Redesigning a helical minibinder against a HicA family toxin

The target is a type II toxin-antitoxin system HicA family toxin from a Bacillota bacterium, possibly one domain of the protein: MGEANRRDVESALHKKGFRRSNGSHRKFVFYTRGGKKTSVWTEISHGSSHRDLSEFILHKMADQCRLSYAQFRRLIECPMSREEYEGLLVQNGDVRE

The starting binder is a 77-residue miniprotein: MKTKLELMYEYWDLHNEAMKIKMALEDAGEDIDEILSSVDEDEREKVHDEFMDNPNPTIEELEESIAVEKRVLDALR

A model of the two together, with the target as the first chain:
Amino acid sequence: MGEANRRDVESALHKKGFRRSNGSHRKFVFYTRGGKKTSVWTEISHGSSHRDLSEFILHKMADQCRLSYAQFRRLIECPMSREEYEGLLVQNGDVRE
Amino acid sequence: MKTKLELMYEYWDLHNEAMKIKMALEDAGEDIDEILSSVDEDEREKVHDEFMDNPNPTIEELEESIAVEKRVLDALR
Repeated sequence: MGEANRRDVESALHKKGFRRSNGSHRKFVFYTRGGKKTSVWTEISHGSSHRDLSEFILHKMADQCRLSYAQFRRLIECPMSREEYEGLLVQNGDVRE
Repeated sequence: MKTKLELMYEYWDLHNEAMKIKMALEDAGEDIDEILSSVDEDEREKVHDEFMDNPNPTIEELEESIAVEKRVLDALR
């Protein structure tokens, strides 16, 4: 329960507005609905040894996404929409529209 | 002597700082590959992938990863 499948997390990030950056297989950068690249990013490894991301890594990914761990789980597991996430980032001053 | 958990936090702090600098340099149009030419790309990728994939690294593995990331930061700064 504290772990998450790597591919599921990657898929969720893509659906929520993250795009894989050029020149790196591991970095995902958030883009606003208007297509603006932001300074908000997170990372996922290739997963050569393990299929799941550990709870420790998920907490750190949450920090990179500017979320609490609970909010990050909501983002990845679908209750939080891309629109809600972008709104939180704007509200917190992490992103300008 | 640092605990394993303290070393894991240290690696993450170094790595996140390096990533922030890399993004700023990329946005400014700098060539990251040239700037980081003194630190082997395969070595940088290996230590990060091993950290991300291994839920229980050894002290020695963590110390190696930290050393590599410090070299990256030195090159970026």

The site on the toxin takes in a helical face bearing Phe56, Ile57, Lys60 and Gln64, a patch of strand with Lys27, Trp41 and Glu43, and loops around His25 and from Ile44 to His46, with Arg6 at the edge. The binder lays its first helix across the helical face and the strands, while its third helix reaches toward the loops. All the structures and effects on binding described here come from prediction, and none from the bench. Each round alters the incumbent, the best design so far, and is compared with it.

Round 1 makes L5Y/E45R, and the design ranks lower. In the incumbent, Leu5 on the first helix grazes the toxin's Phe56, and Glu45 on the third forms a salt bridge with its Arg26. The variant has no reliable placement on the target, so its contacts cannot be read. An arginine facing another arginine could turn attraction into repulsion, but the bulkier tyrosine may also be responsible.

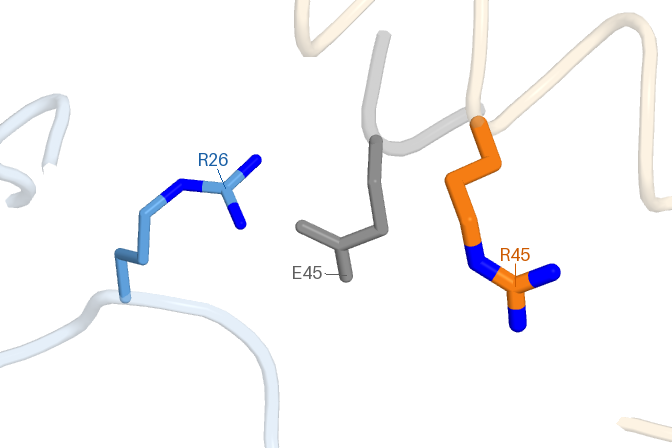
E45R beside the toxin's Arg26, with the old side chain gray, the new one orange and target residues blue, as in all the close-ups. Dashes in these pictures mark polar contacts in a single prediction; only those that persist from model to model count as bonds in the text.

With F51I/D53N, round 2 also ranks lower. Both positions are on the third helix. Phe51 rests against the toxin's Phe56 and Ile57, while Asp53 pairs with its Arg6 and hydrogen bonds to its Ser45. Isoleucine offers less surface than a phenyl ring, and asparagine lacks the charge for a salt bridge. Either could explain why the prediction no longer settles on a binding mode.

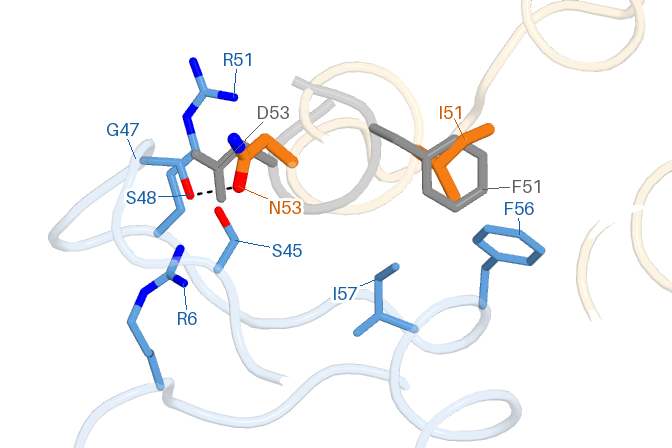
F51I and D53N near the toxin's Arg6, Ser45, Phe56 and Ile57.

Round 3, T58S, leaves the ranking about where it was. This binder loop position has no lasting contact with the toxin as either residue. A salt bridge from the binder's Asp27 to the toxin's Lys37 disappears at no evident cost, and the incumbent stays.

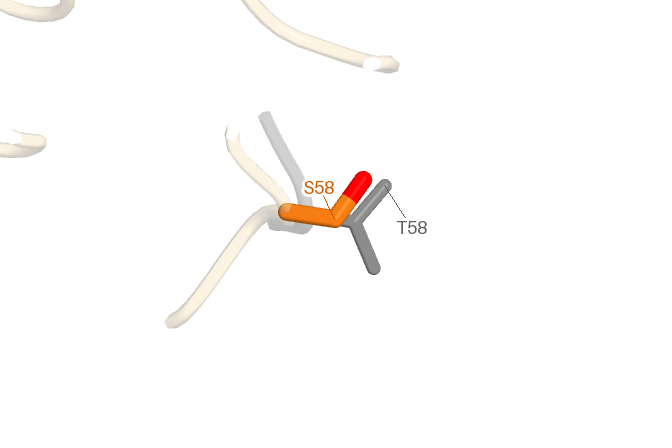
T58S, with no target residue near enough to be shown.

M52A, in round 4, ranks lower. Met52 reaches from the third helix to the toxin's Ile44, Ser45 and Ile57, and with alanine there the complex cannot be placed with confidence. The likely reason is that a long, flexible, nonpolar side chain fills the space between the toxin's loop and helix, which a methyl group cannot do.

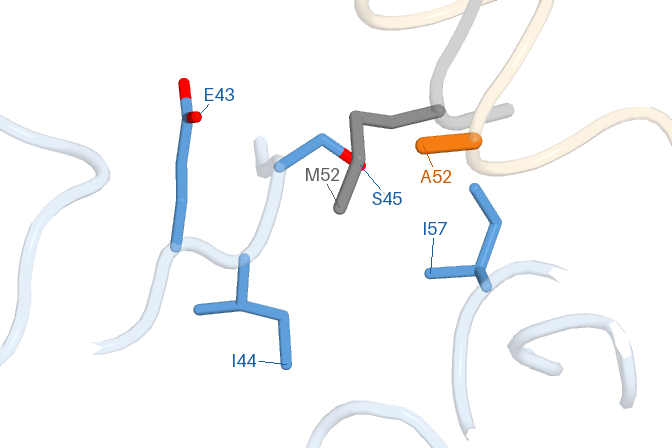
M52A among the toxin's Glu43, Ile44, Ser45 and Ile57.

Round 5 combines M8V/K20E/F51W and ranks below the incumbent. The binder's Met8 and Phe51 both lean on the toxin's Phe56, while its Lys20 has no persistent partner. The variant gives no trustworthy structure. Shortening one neighbor of Phe56 and enlarging the other might spoil the fit, though the charge reversal cannot be excluded.

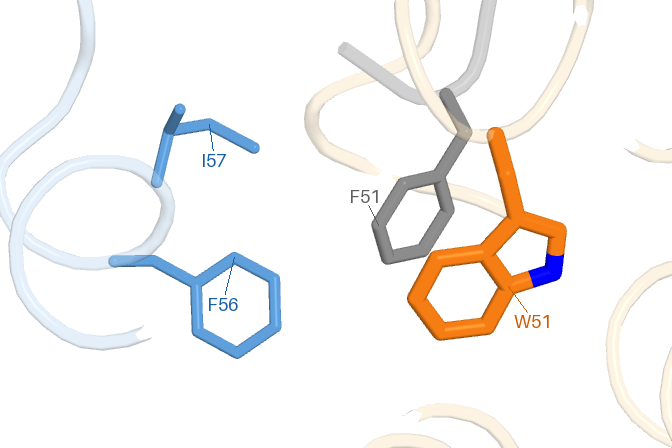
F51W next to the toxin's Phe56 and Ile57.

In round 6, Y9H ranks higher and becomes the incumbent. Tyr9, on the first helix, simply lay against the toxin's Lys60. Histidine hydrogen bonds to that lysine and also touches Phe56, so a compact ring with an accepting nitrogen seems to suit this half-polar, half-aromatic spot. The gain comes even though this model loses the binder's salt bridges from Asp27 to Lys37 and from Asp53 to Arg6, along with Met19's contact with the toxin's Lys27.

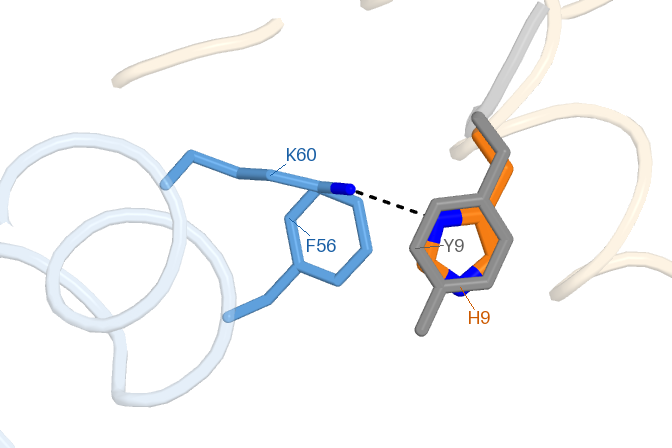
Y9H with the toxin's Phe56 and Lys60.

Round 7 tries H9Q, which ranks lower. Glutamine keeps the hydrogen bond to the toxin's Lys60 but gives up Phe56. Of the three residues seen here, only histidine serves both partners, which is probably its advantage. His9 stays.

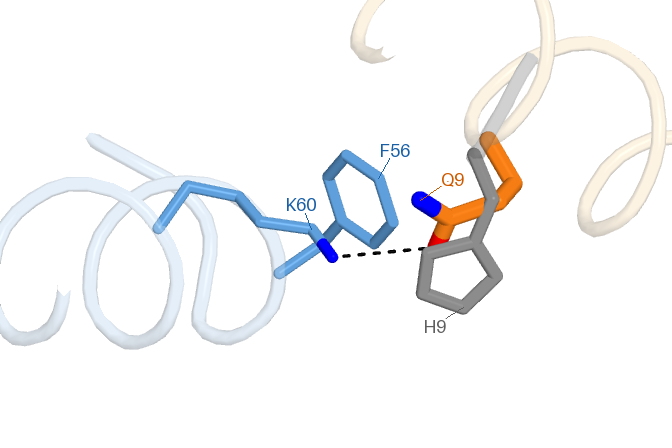
H9Q with the toxin's Phe56 and Lys60.

R44W ranks higher in round 8 and is carried forward. Arg44, on the binder's third helix, had no stable contact, whereas tryptophan lies against the toxin's His25. Nearby, the binder's Glu45 now touches and hydrogen bonds to His46 of the toxin, and its His48 packs against Glu43, which its Met19 leaves. The broad indole plausibly gives the helix a foothold on the His25 loop.

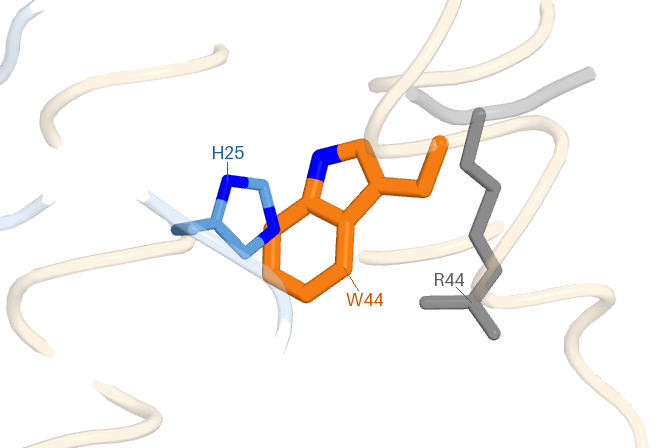
R44W beside the toxin's His25.

Round 9 makes H48F, and the result ranks level with the incumbent. His48, on the third helix, contacts the toxin's Glu43, and phenylalanine spreads over His25 and Ser45 as well. The binder's Met52 trades Glu43 for Leu53, and its Met19 returns to Glu43. The contacts do not explain why the broader footprint brings no gain, and the change is set aside.

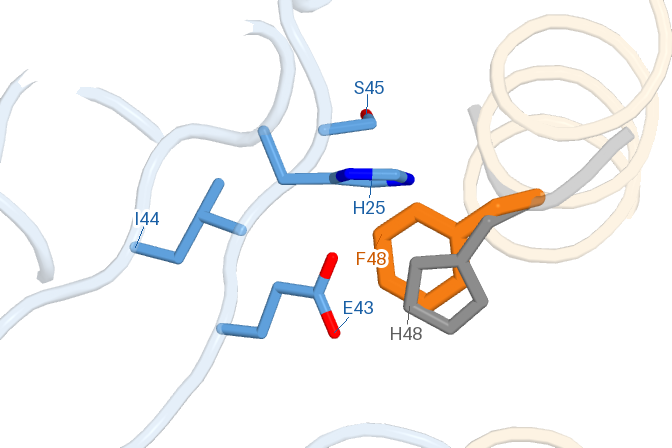
H48F among the toxin's His25, Glu43, Ile44 and Ser45.

L5I/N16R/P55V, in round 10, ranks far lower. In the incumbent, Leu5 sits against the toxin's Phe56, Asn16 touches its Trp41 and hydrogen bonds to its Gln64, and the loop residue Pro55 just brushes its Ser54. No dependable complex emerges. A long, charged arginine may not fit where the small amide sat, but the three changes cannot be separated.

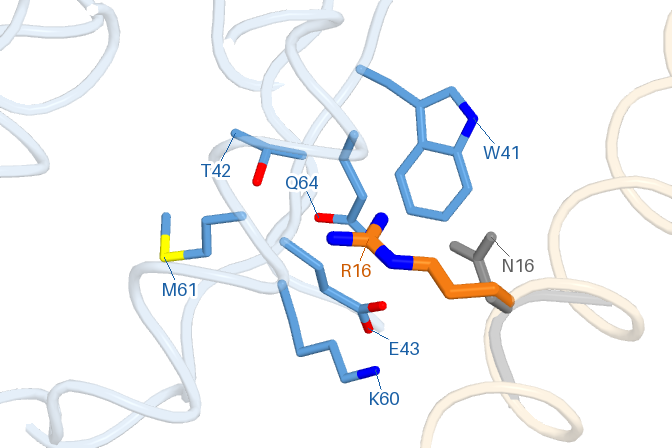
N16R, overlaid on the earlier design's pose, near the toxin's Trp41, Glu43, Lys60 and Gln64.

Round 11 makes the single change W12L, and it ranks far lower. Trp12, on the first helix, covers the toxin's Ile57, Lys60 and Gln64. With leucine the placement becomes uncertain. Being hydrophobic is apparently not enough here, and it may take a wide, flat ring to span the isoleucine and the aliphatic stems of the other two.

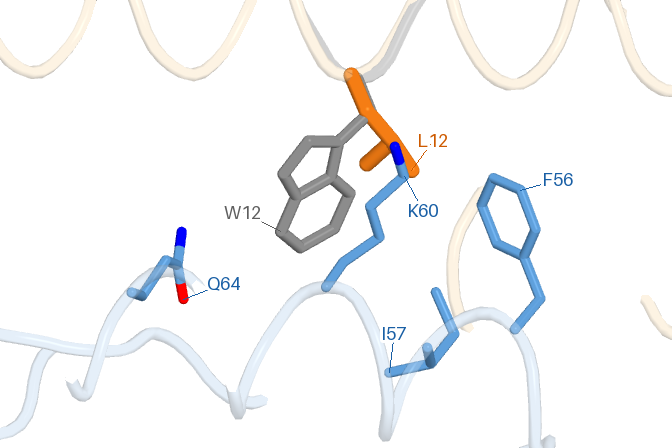
W12L, overlaid on the earlier design's pose, with the toxin's Phe56, Ile57, Lys60 and Gln64.

For K22S/E45Y/D53W in round 12, the ranking is again much lower. The binder's Ser22 loses the lysine's faint contact with the toxin's Ser24 and His25. Tyr45 hydrogen bonds to Ser24 and touches His25, but abandons His46. Trp53 spreads over the toxin's Arg6, Gly47, Arg51 and Leu53 and keeps a hydrogen bond to its Ser45, yet cannot form the salt bridge to Arg6 that Asp53 shows again in the incumbent. Meanwhile the binder's Met52 slips off Ile57 and its Asp49 off His46. The new bulk may displace the third helix, and the added contacts evidently do not compensate.

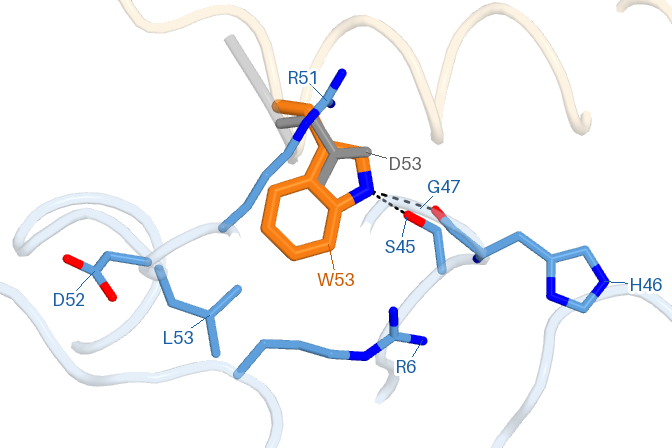
D53W among the toxin's Arg6, Ser45, His46, Gly47, Arg51 and Leu53.

Round 13, W12Y/D13Y, ranks far below the incumbent. Tyr12 still meets the toxin's Lys60 and Gln64, even hydrogen bonding to the latter, but no longer reaches Ile57. Binder position 13 stays out of contact as either residue. Taken with the leucine result, this points to the loss of the indole, although D13Y is never tested alone.

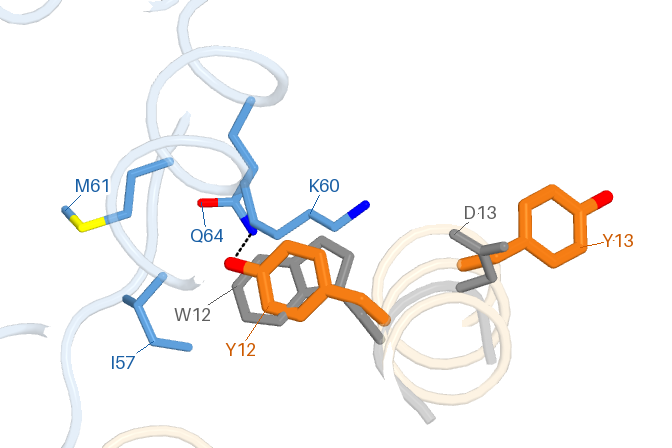
W12Y and D13Y near the toxin's Ile57, Lys60, Met61 and Gln64.

K20Q/W44F ranks lower in round 14. Gln20, on the first helix, makes fuller contact with the toxin's Trp41 than the lysine did. Phe44, however, fails to hold the toxin's His25, and the binder's Glu45 and Asp49 lose contacts with His46. The smaller ring is the likelier cause, since neither it nor the original arginine engages His25 as tryptophan does.

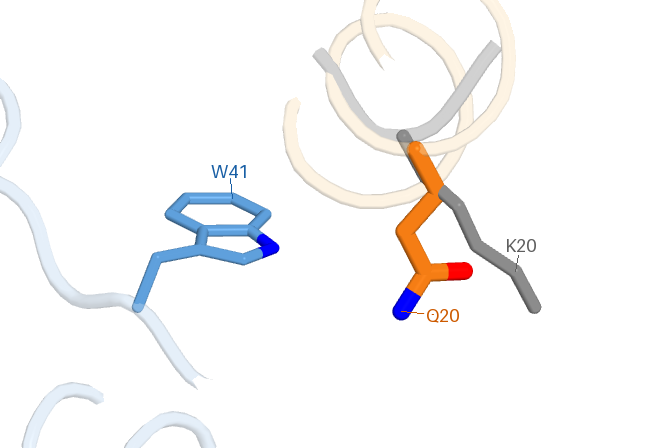
K20Q beside the toxin's Trp41.

Round 15 makes E45S/H48F, which ranks higher, and both changes are kept. The binder's Glu45 had contacted Ser24 and hydrogen bonded to His46 on the toxin, and serine only skims those loops. Phe48 now covers the toxin's Glu43, Ile44 and Ser45, where histidine met just Glu43. The binder's Met52 again moves from Glu43 to Leu53, its Asp53 gains contact with Arg51, and its Met19 regains Lys27. Because H48F alone was neutral, the serine appears to matter, either by itself or by making room for the ring to settle a turn further along the helix.

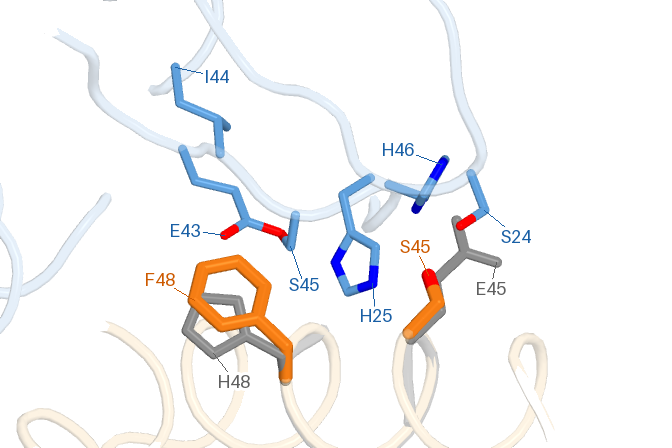
E45S and H48F with the toxin's Ser24, His25, Glu43, Ile44, Ser45 and His46.

In round 16, K4Q/K20L/V47A ranks higher and takes over as the incumbent. Binder positions 4 and 47 make no regular contact before or after. Leu20 nestles against the toxin's Trp41, which lysine hardly reached, while the binder's Met19 lets go of Lys27. A nonpolar side chain against an indole is a plausible source of the gain, but no variant isolates it.

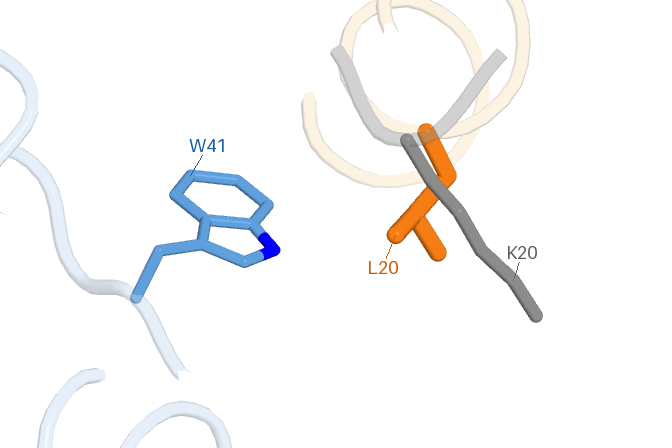
K20L beside the toxin's Trp41.

Round 17 tries D33P/E63R and ranks about the same. These positions, on the binder's second and fourth helices, do not engage the toxin in either form. The binder's Ser45 picks up a hydrogen bond to the backbone of the toxin's Ser24 without evident benefit, and neither change is kept.

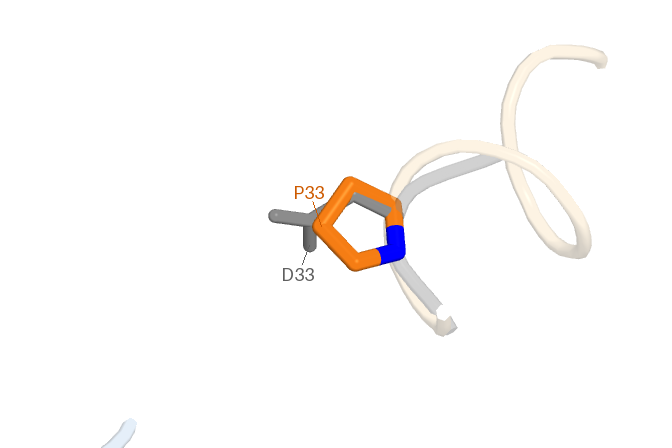
D33P, with no target residue near enough to be shown.

The best design is therefore the one from round 16, carrying K4Q/Y9H/K20L/R44W/E45S/V47A/H48F. It ranks far higher than the start, and its interface is predicted with confidence.

Its sequence is: MKTQLELMHEYWDLHNEAMLIKMALEDAGEDIDEILSSVDEDEWSKAFDEFMDNPNPTIEELEESIAVEKRVLDALR

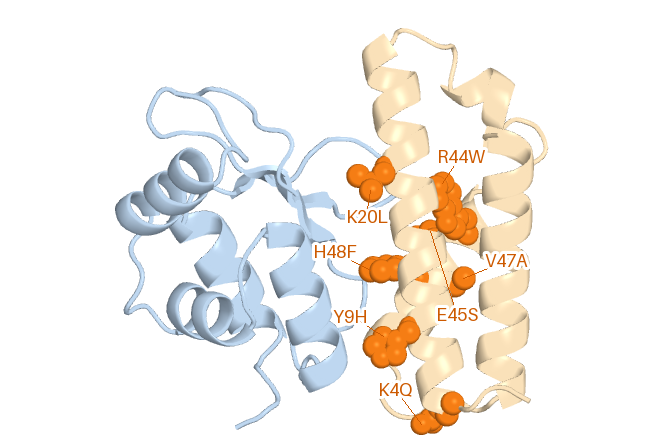
The whole final complex, with the toxin pale blue, the binder pale orange and the side chains that differ from the start as orange spheres.

What the predictions favor is a pair of helices presenting well-fitted nonpolar side chains, edged by specific polar contacts. On the binder's first helix, position 12 calls for tryptophan across the toxin's Ile57, Lys60 and Gln64, and position 9 for histidine between its Phe56 and Lys60. The best design also surrounds that Phe56 with Leu5, Met8 and Phe51, and the toxin's Trp41 with Asn16, Met19, Leu20 and Met23. The binder's His15 and Asn16 hydrogen bond to Glu43 and Gln64, respectively.

On the third helix, the predictions favor tryptophan at 44 against the toxin's His25, a small serine at 45 together with phenylalanine at 48, and a long methionine at 52 reaching the toxin's Ile44, Leu53 and Ile57. The binder's Asp49 hydrogen bonds to His46, and its Asp53 pairs with Arg6.

The clearest things to avoid are smaller side chains at binder positions 12 and 52 and the loss of the ring at 9. Shrinking Trp44, putting arginine at 16, placing arginine or tyrosine at 45, and replacing Phe51 or Asp53 also look unfavorable, though each was tried only alongside other changes. Changes confined to positions away from the interface make little predicted difference, and extra contacts alone are no guarantee of stronger predicted binding.